How does a binder hold on to a surface where oily and charged groups lie side by side? This site, on the UPF0250 protein SAMN05660831_01950 from Pseudomonadota, is made largely of strands and loops that expose methionines and leucines among arginines, a lysine and several polar side chains. Covering a nonpolar group tends to pay, but taking water away from its charged neighbor has a cost.

Target sequence: MSEEETAFEFPCTFPLKVMGSHDEAFESEVLALVRDHVGEPGEEAIQRRASRNGRYLSLTVTFTATSKAQLDDLYRALNASDRVLMTL

Starting minibinder, 83 residues: SNPIEFSPKEVMELAKKQISPKAAKRAEKEMKKSGGISMKVIRIVIAALGTPKLLEKMKSMSDKELKEMFILYMKKVKEALAQ

A model of the two together, with the target as the first chain:
Amino acid sequence: MSEEETAFEFPCTFPLKVMGSHDEAFESEVLALVRDHVGEPGEEAIQRRASRNGRYLSLTVTFTATSKAQLDDLYRALNASDRVLMTL
Amino acid sequence: SNPIEFSPKEVMELAKKQISPKAAKRAEKEMKKSGGISMKVIRIVIAALGTPKLLEKMKSMSDKELKEMFILYMKKVKEALAQ
């Protein structure tokens, strides 16, 4: 189940959700990938939730997606990252 | 160890929306066999969604570590479906 199976109409508001280890390197890498593919998210577009014992961090980064190719490229980069454990 | 915050029915409802039908059938079969949300069920669900890096890390992760990740993931799925 992926967002590719949904009939997106572009541009659209897209809530990217990723999970990894709870450290600054994970967050910095995700935000850098988002910036490089879709533009700098404002701080208000970033939501963080740590797991109960603090081992993991979930980031939700909301941005305007302009095409399927843009999303595909971003997901490819996230999936290639050594720091990203799961995507939605 | 922390209890799972989700019932077996809730886990399957949420997971079915996120994982392939084949993986969902495997998880459901294991859930019936164990009578609940066993570590086998958790591993099936996470493995269906994880990146290659996570799949490698799962070989050495403790049950506690996997349960913690699973709970965080299921919460995010629930939030996403409520939007």
């Amino acid at each position: 189940m992926s967002e590719e199976e949904t009939a997106f109409e572009f541009p659209c508001t897209f809530p990217l959700k990723v999970m990894g280890s709870h450290d600054e390197a994970f967050e910095s890498e995700v935000l850098a990938l988002v910036r490089d593919h879709v533009g700098e998210p404002g701080e208000e577009a970033i939501q963080r939730r740590a797991s109960r014992n603090g081992r993991y961090l979930s980031l939700t980064v909301t941005f305007t997606a302009t095409s399927k190719a843009q999303l595909d490229d971003l997901y490819r980069a996230l999936n290639a990252s050594d720091r990203v454990l799961m995507t939605l | 160890s922390n209890p799972i915050e989700f019932s077996p029915k809730e886990v399957m409802e949420l997971a079915k929306k996120q994982i392939s039908p084949k993986a969902a059938k495997r998880a459901e079969k294991e859930m019936k066999k164990s009578g609940g949300i066993s570590m086998k069920v958790i591993r099936i669900v996470i493995a269906a969604l994880g990146t290659p890096k996570l799949l490698e890390k799962m070989k050495s992760m403790s049950d506690k570590e996997l349960k913690e990740m699973f709970i965080l993931y299921m919460k995010k799925v629930k939030e996403a479906l409520a939007q």

All structures and outcomes here are computed predictions, and none comes from an experiment. Mutations are always in the binder, and each mutant is compared with the baseline, the best design up to that point.

## K64D+Y73M

On binder helix 5, K64 only grazes target R55, while Y73 lies against target M19, M86 and L88. What happens if we reverse the charge of one and trade the ring of the other for a flexible chain?

Result: The pair is expected to enhance affinity greatly and becomes the baseline. D64 still only grazes R55, and M73 keeps M19 and M86 but leaves L88. Binder M69 moves from target M86 to M19. Methionine may fit this patch more easily, and aspartate may suit the nearby positive charge, but neither mutation can be credited separately.

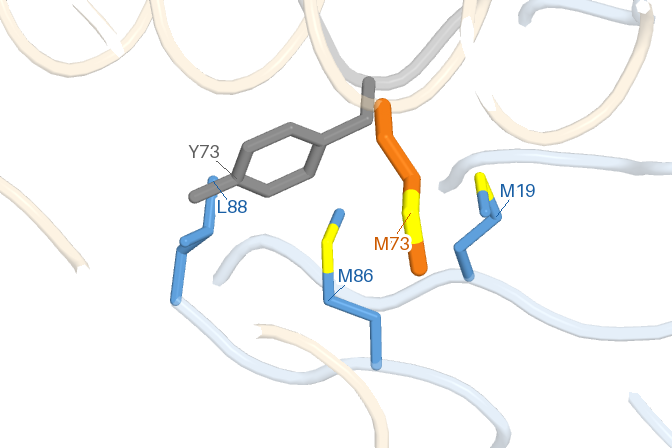
Y73M beside target M19, M86 and L88, with the old side chain gray, the new one orange and target residues blue. Dashes in these pictures mark polar contacts in a single prediction; the description keeps to bonds found in a majority of the models.

## L49Y

Binder L49, on helix 3, now only brushes target M86. What would a longer, aromatic side chain do?

Result: Tyrosine is expected to hurt. It reaches target M86 and L88, but binder M69 and M73 both lose target M19. The added contact may come at the expense of more useful packing.

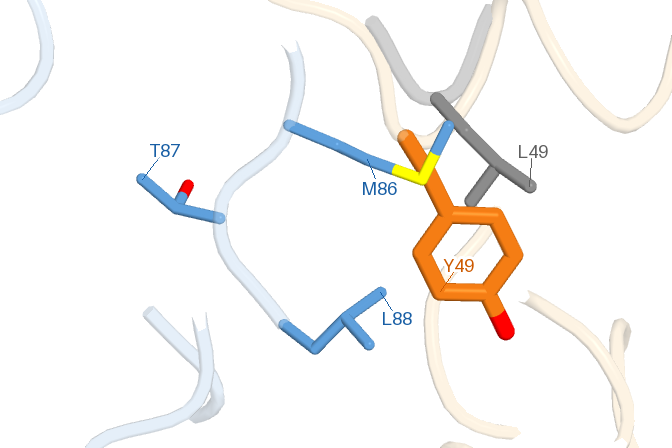
L49Y with target M86, T87 and L88.

## L72E

From helix 5, binder L72 rests against target M19, R49, S51, Y56, L57 and S58. With an arginine among those neighbors, how does glutamate fare?

Result: The mutation is computed to be highly unfavorable, and no reliable bound arrangement emerges. Burying a carboxylate here probably costs more than R49 can repay.

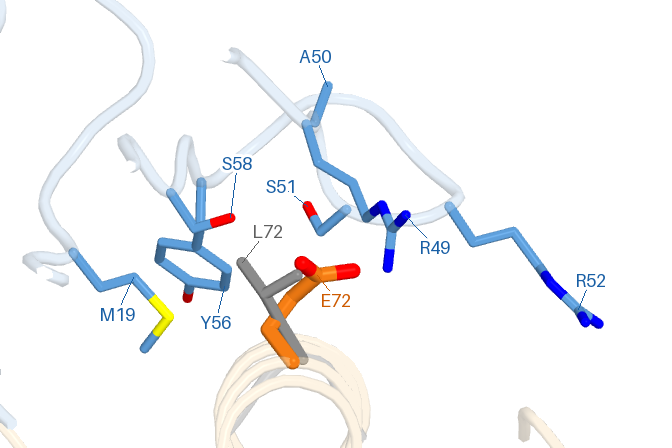
L72E overlaid on the baseline pose, with target M19, R49, S51 and Y56.

## E65D

Binder E65, on helix 5, touches target R55 and makes a backbone hydrogen bond to target Y56. Does it matter if the same charge sits on a shorter arm?

Result: Shortening it is expected to reduce affinity. D65 forms a salt bridge with R55 and a hydrogen bond to target N53, but binder E68 shifts toward target R52 and loses its hydrogen bonds to target S51 and the G54 backbone. That disturbance may outweigh the gains.

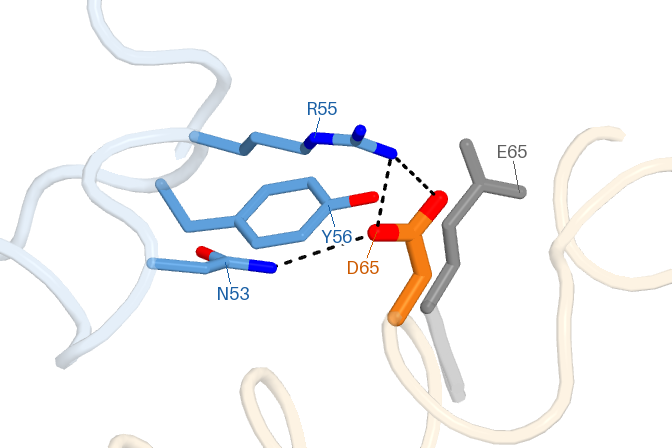
E65D near target N53, R55 and Y56.

## L72R

Return to binder L72, seated among target M19, R49 and Y56. Can the long hydrocarbon stem of arginine stand in for leucine?

Result: Arginine is expected to hurt badly, and the binder cannot be placed with confidence. Since both charges fare poorly here, burial of charge is the likely problem, perhaps compounded by repulsion from R49.

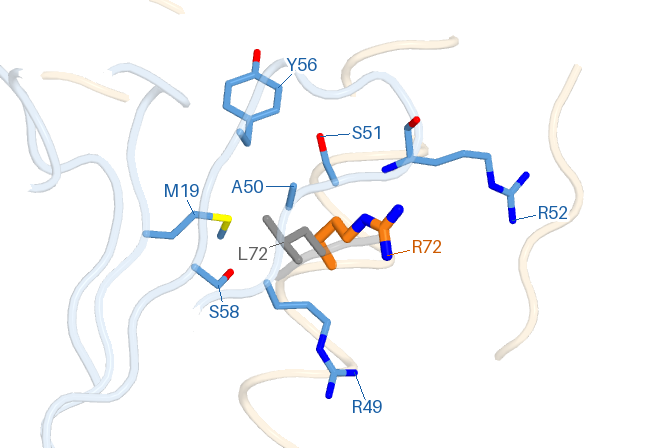
L72R among target M19, R49, S51 and Y56.

## M73E+E79D

Binder M73 covers target M19 and M86, while E79, farther along helix 5, forms a salt bridge with target R49. What follows from adding one acid and shortening another?

Result: A large loss of affinity is predicted, with no dependable pose. A charge against the methionines is a plausible cause, though the shorter reach of D79 could contribute.

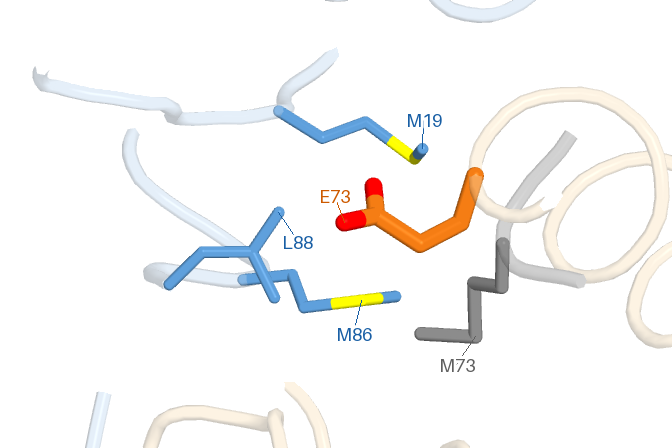
M73E beside target M19, M86 and L88.

## L72S+M73D

Binder L72 and M73 meet over target M19, extending toward target Y56 and M86 respectively. How do smaller, polar side chains serve here?

Result: Together they are computed to be strongly unfavorable, and the bound geometry is uncertain. The pair probably replaces nonpolar cover with groups that prefer water, though we cannot divide the cost between them.

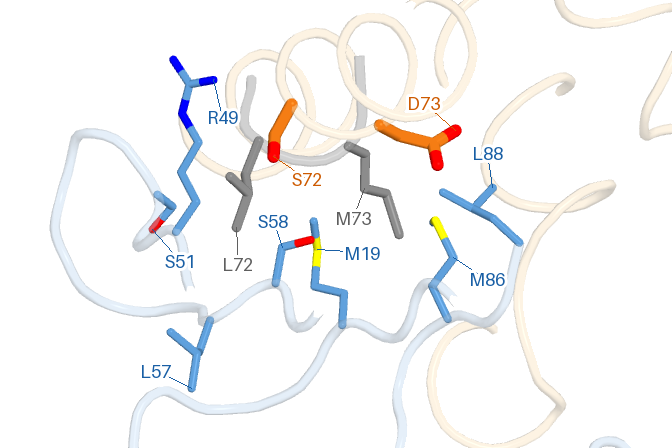
L72S+M73D with target M19, R49, S58 and M86.

## E68R

Binder E68, on helix 5, hydrogen-bonds to target S51 and the loop backbone at N53, G54 and R55, and forms a salt bridge with R55. What if its charge is reversed?

Result: The reversal is expected to reduce affinity sharply, leaving no trustworthy pose. A carboxylate can accept hydrogen bonds from backbone amides, whereas arginine is a donor and would probably also repel R55.

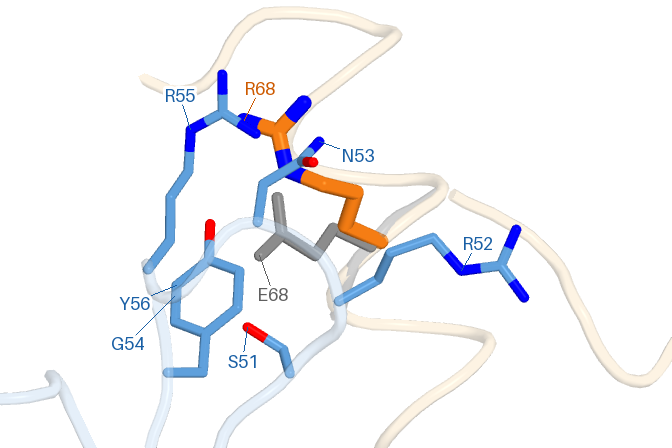
E68R overlaid on the baseline pose, with target S51 through Y56.

## L54W

Binder L54, on helix 4, leans against target L85. How does this contact respond to a much larger hydrophobic group?

Result: Tryptophan is computed to be very unfavorable, and the binder finds no convincing placement. The broad, rigid ring may not fit where leucine does.

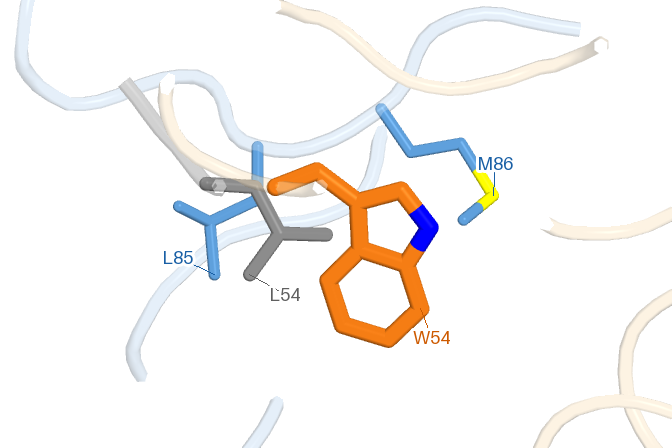
L54W beside target L85 and M86.

## L54D+L72P

Binder L54 meets target L85, and binder L72 lies across the strands around target M19 and Y56. What do aspartate and proline bring to these positions?

Result: This mutant is expected to hurt greatly, and its pose is unresolved. Aspartate offers charge to a nonpolar partner, while proline may distort helix 5, so either could be responsible.

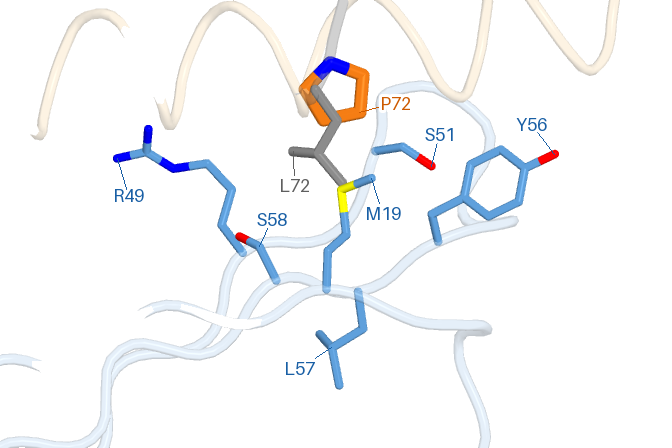
L72P overlaid on the baseline pose, with target M19, R49, Y56 and S58.

## L72A

Binder L72 spans target M19, R49, S51 and Y56 through S58. What happens when we trim it to a methyl group?

Result: Predicted affinity is about unchanged, and the baseline keeps leucine. A72 touches only M19. Elsewhere, binder L49 gains target M86 and binder K76 hydrogen-bonds to the backbone of target L59, which may compensate. The earlier penalties for glutamate and arginine therefore seem to come more from what was introduced than from losing leucine.

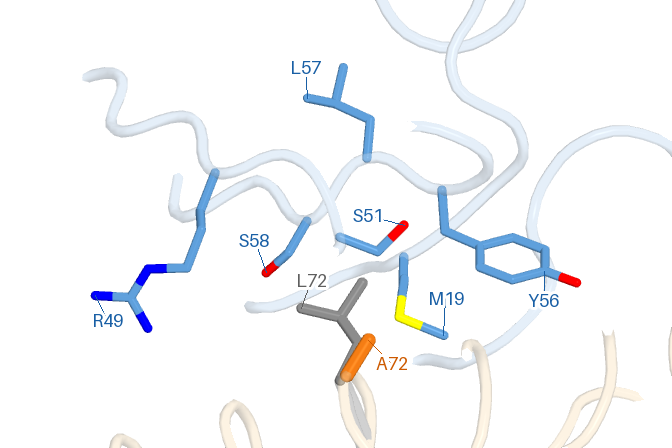
L72A with target M19, R49, S51 and Y56.

## L54N

Consider binder L54 against target L85 again. Asparagine is close to leucine in size but polar, so what should we expect?

Result: A steep drop in affinity is predicted, without a credible bound structure. Similar size appears insufficient, probably because an amide gives up water and gets no hydrogen bond from a leucine side chain.

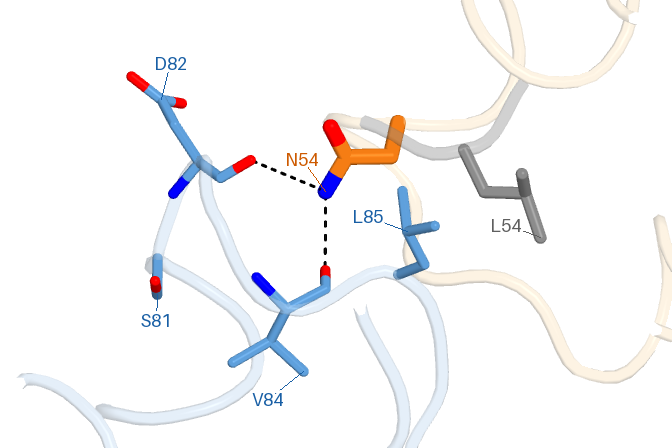
L54N near target S81, D82, V84 and L85.

## E68T+E79Y

Binder E68 engages the target loop around R55, and binder E79 pairs with target R49. Can neutral side chains bearing hydroxyls take their places?

Result: The combination is computed to be highly unfavorable, and no pose can be trusted. Neither new residue can form a salt bridge, and threonine is probably too short to span the loop, but their effects are not separated.

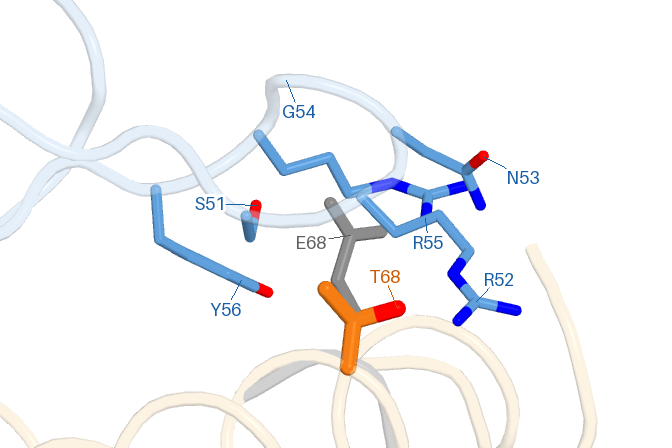
E68T overlaid on the baseline pose, with target S51, N53, G54 and R55.

## G50W+L72M

Binder G50 sits in a loop, just within reach of target L85, while binder L72 contacts target M19, R49 and their neighbors. What comes of enlarging the first and making the second more flexible?

Result: The pair is expected to reduce affinity greatly. M72 retains most of leucine's contacts, and W50 hydrogen-bonds to the L85 backbone. However, binder T51 loses its hydrogen bonds to the backbone of target V84 and L85. Replacing glycine may reshape the binder loop, although methionine could share the blame.

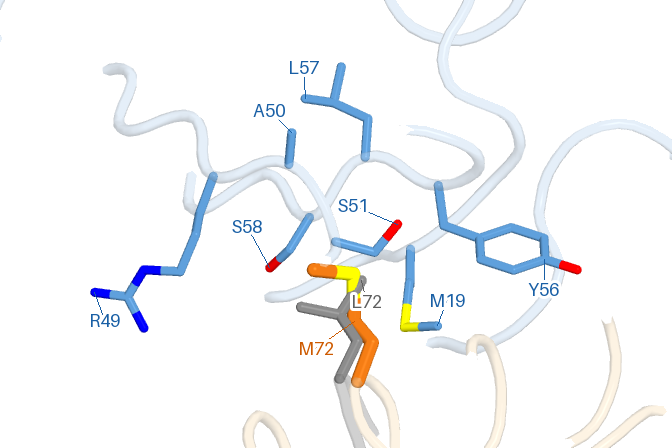
L72M among target M19, A50, S51, Y56 and S58.

## L49V+E68Y

Binder L49 makes only glancing contact with target M86, whereas binder E68 is held in the target loop from S51 to R55. How do valine and tyrosine compare?

Result: They are expected to hurt severely. The binder shifts, V49 has no lasting target contact, and Y68 hydrogen-bonds to target S58 and the R49 backbone. Binder T51 also loses its bonds to target V84 and L85. Removing the carboxylate may let the binder slide, though valine's role is unknown.

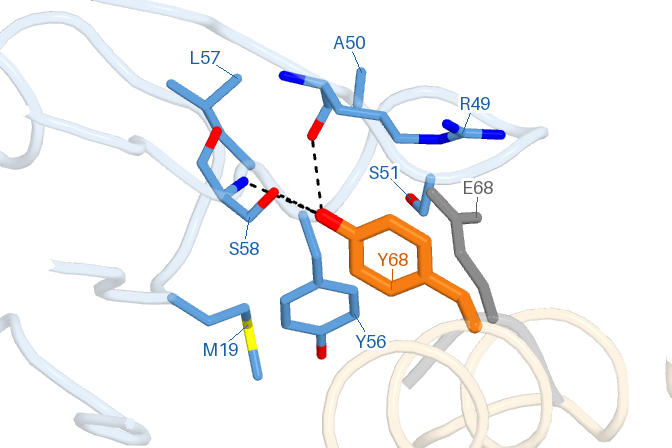
E68Y with the old binder overlaid on the new pose, near target R49, A50, S51 and S58.

## L54F

Binder L54 makes a nonpolar contact with target L85. What about phenylalanine, which is also nonpolar and smaller than tryptophan?

Result: It is computed to be strongly unfavorable. F54 still touches L85, and binder I46 and L49 gain target M86, but hydrogen bonds from binder E65 to target Y56 and binder K76 to target S58 disappear. The ring may alter how helix 5 sits, suggesting that position 54 depends on shape as well as hydrophobicity.

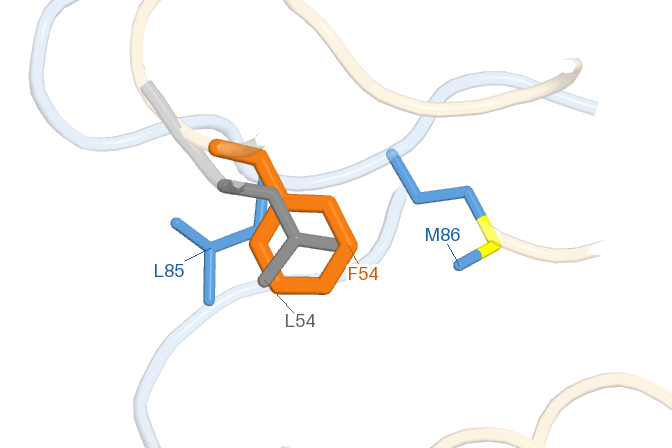
L54F beside target L85 and M86.

## M69L

Binder M69, on helix 5, touches target M19, Y56 and L85. What changes with a shorter, branched side chain?

Result: Leucine is expected to help, and M69L joins the baseline. L69 keeps M19 and Y56 while releasing L85. Binder E68 gains a hydrogen bond to target N53, and binder K76 reaches target M19. The less flexible leucine may seat the helix better against the strands.

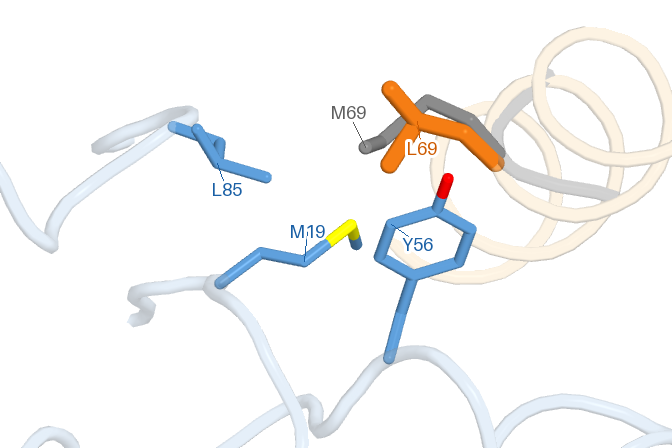
M69L with target M19, Y56 and L85.

## K76T

Binder K76, on helix 5, contacts target M19, M86 and L88 and hydrogen-bonds to target S58, T60 and the L59 backbone. It also lies close to the like charge of target K17. Where does the balance fall with a small, neutral residue?

Result: Threonine is expected to enhance affinity and is carried forward. T76 touches K17, M19 and M86 and keeps a hydrogen bond to S58, while binder K75 gains contact with target R49. Relief of repulsion probably outweighs the lost bonds.

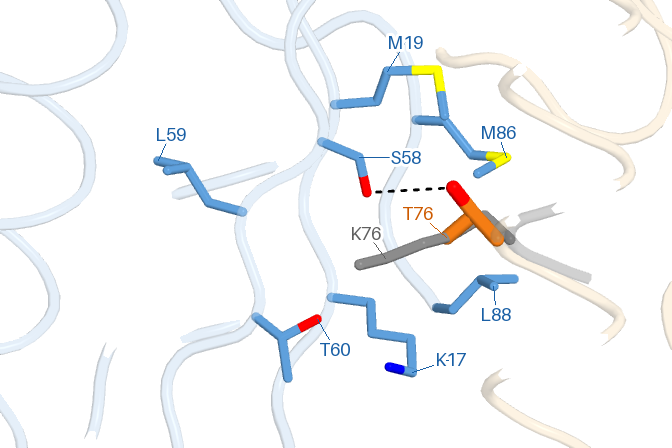
K76T among target K17, M19, S58, T60 and M86.

## What this target wants

The best design carries K64D+M69L+Y73M+K76T and is predicted to bind far better than the start.

Final sequence: SNPIEFSPKEVMELAKKQISPKAAKRAEKEMKKSGGISMKVIRIVIAALGTPKLLEKMKSMSDDELKELFILMMKTVKEALAQ

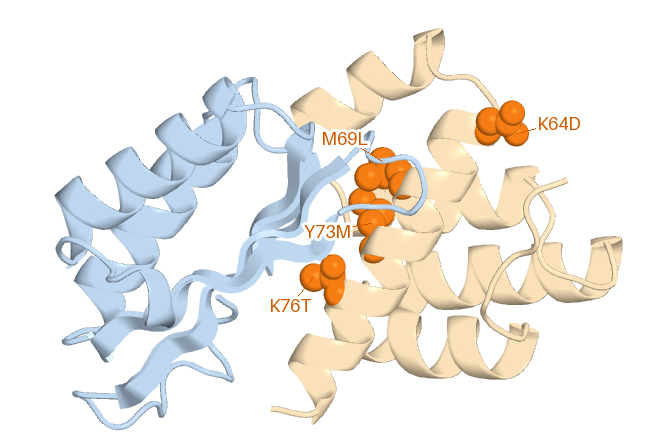
The final complex, with the target pale blue, the binder pale orange and side chains that differ from the start as orange spheres.

The predictions favor a binder whose helix 5 lays moderately sized nonpolar side chains, L69, L72 and M73, over target M19, Y56 and M86. Binder position 72 tolerates alanine but neither charge tested. At binder position 76, next to target K17, neutral threonine is preferred to lysine. D64 and M73 are supported only as a pair.

On one side of this patch, the predictions favor binder E68 in the target loop from S51 to R55, with glutamate rather than aspartate at binder position 65. On the other, they favor binder L54 against target L85, with binder T51 bonded to the adjoining target backbone.

They argue against charge on the nonpolar patch, aromatic or polar replacements for binder L54, tyrosine at binder position 49, and new contacts that displace the hydrogen bonds of binder T51 or E68.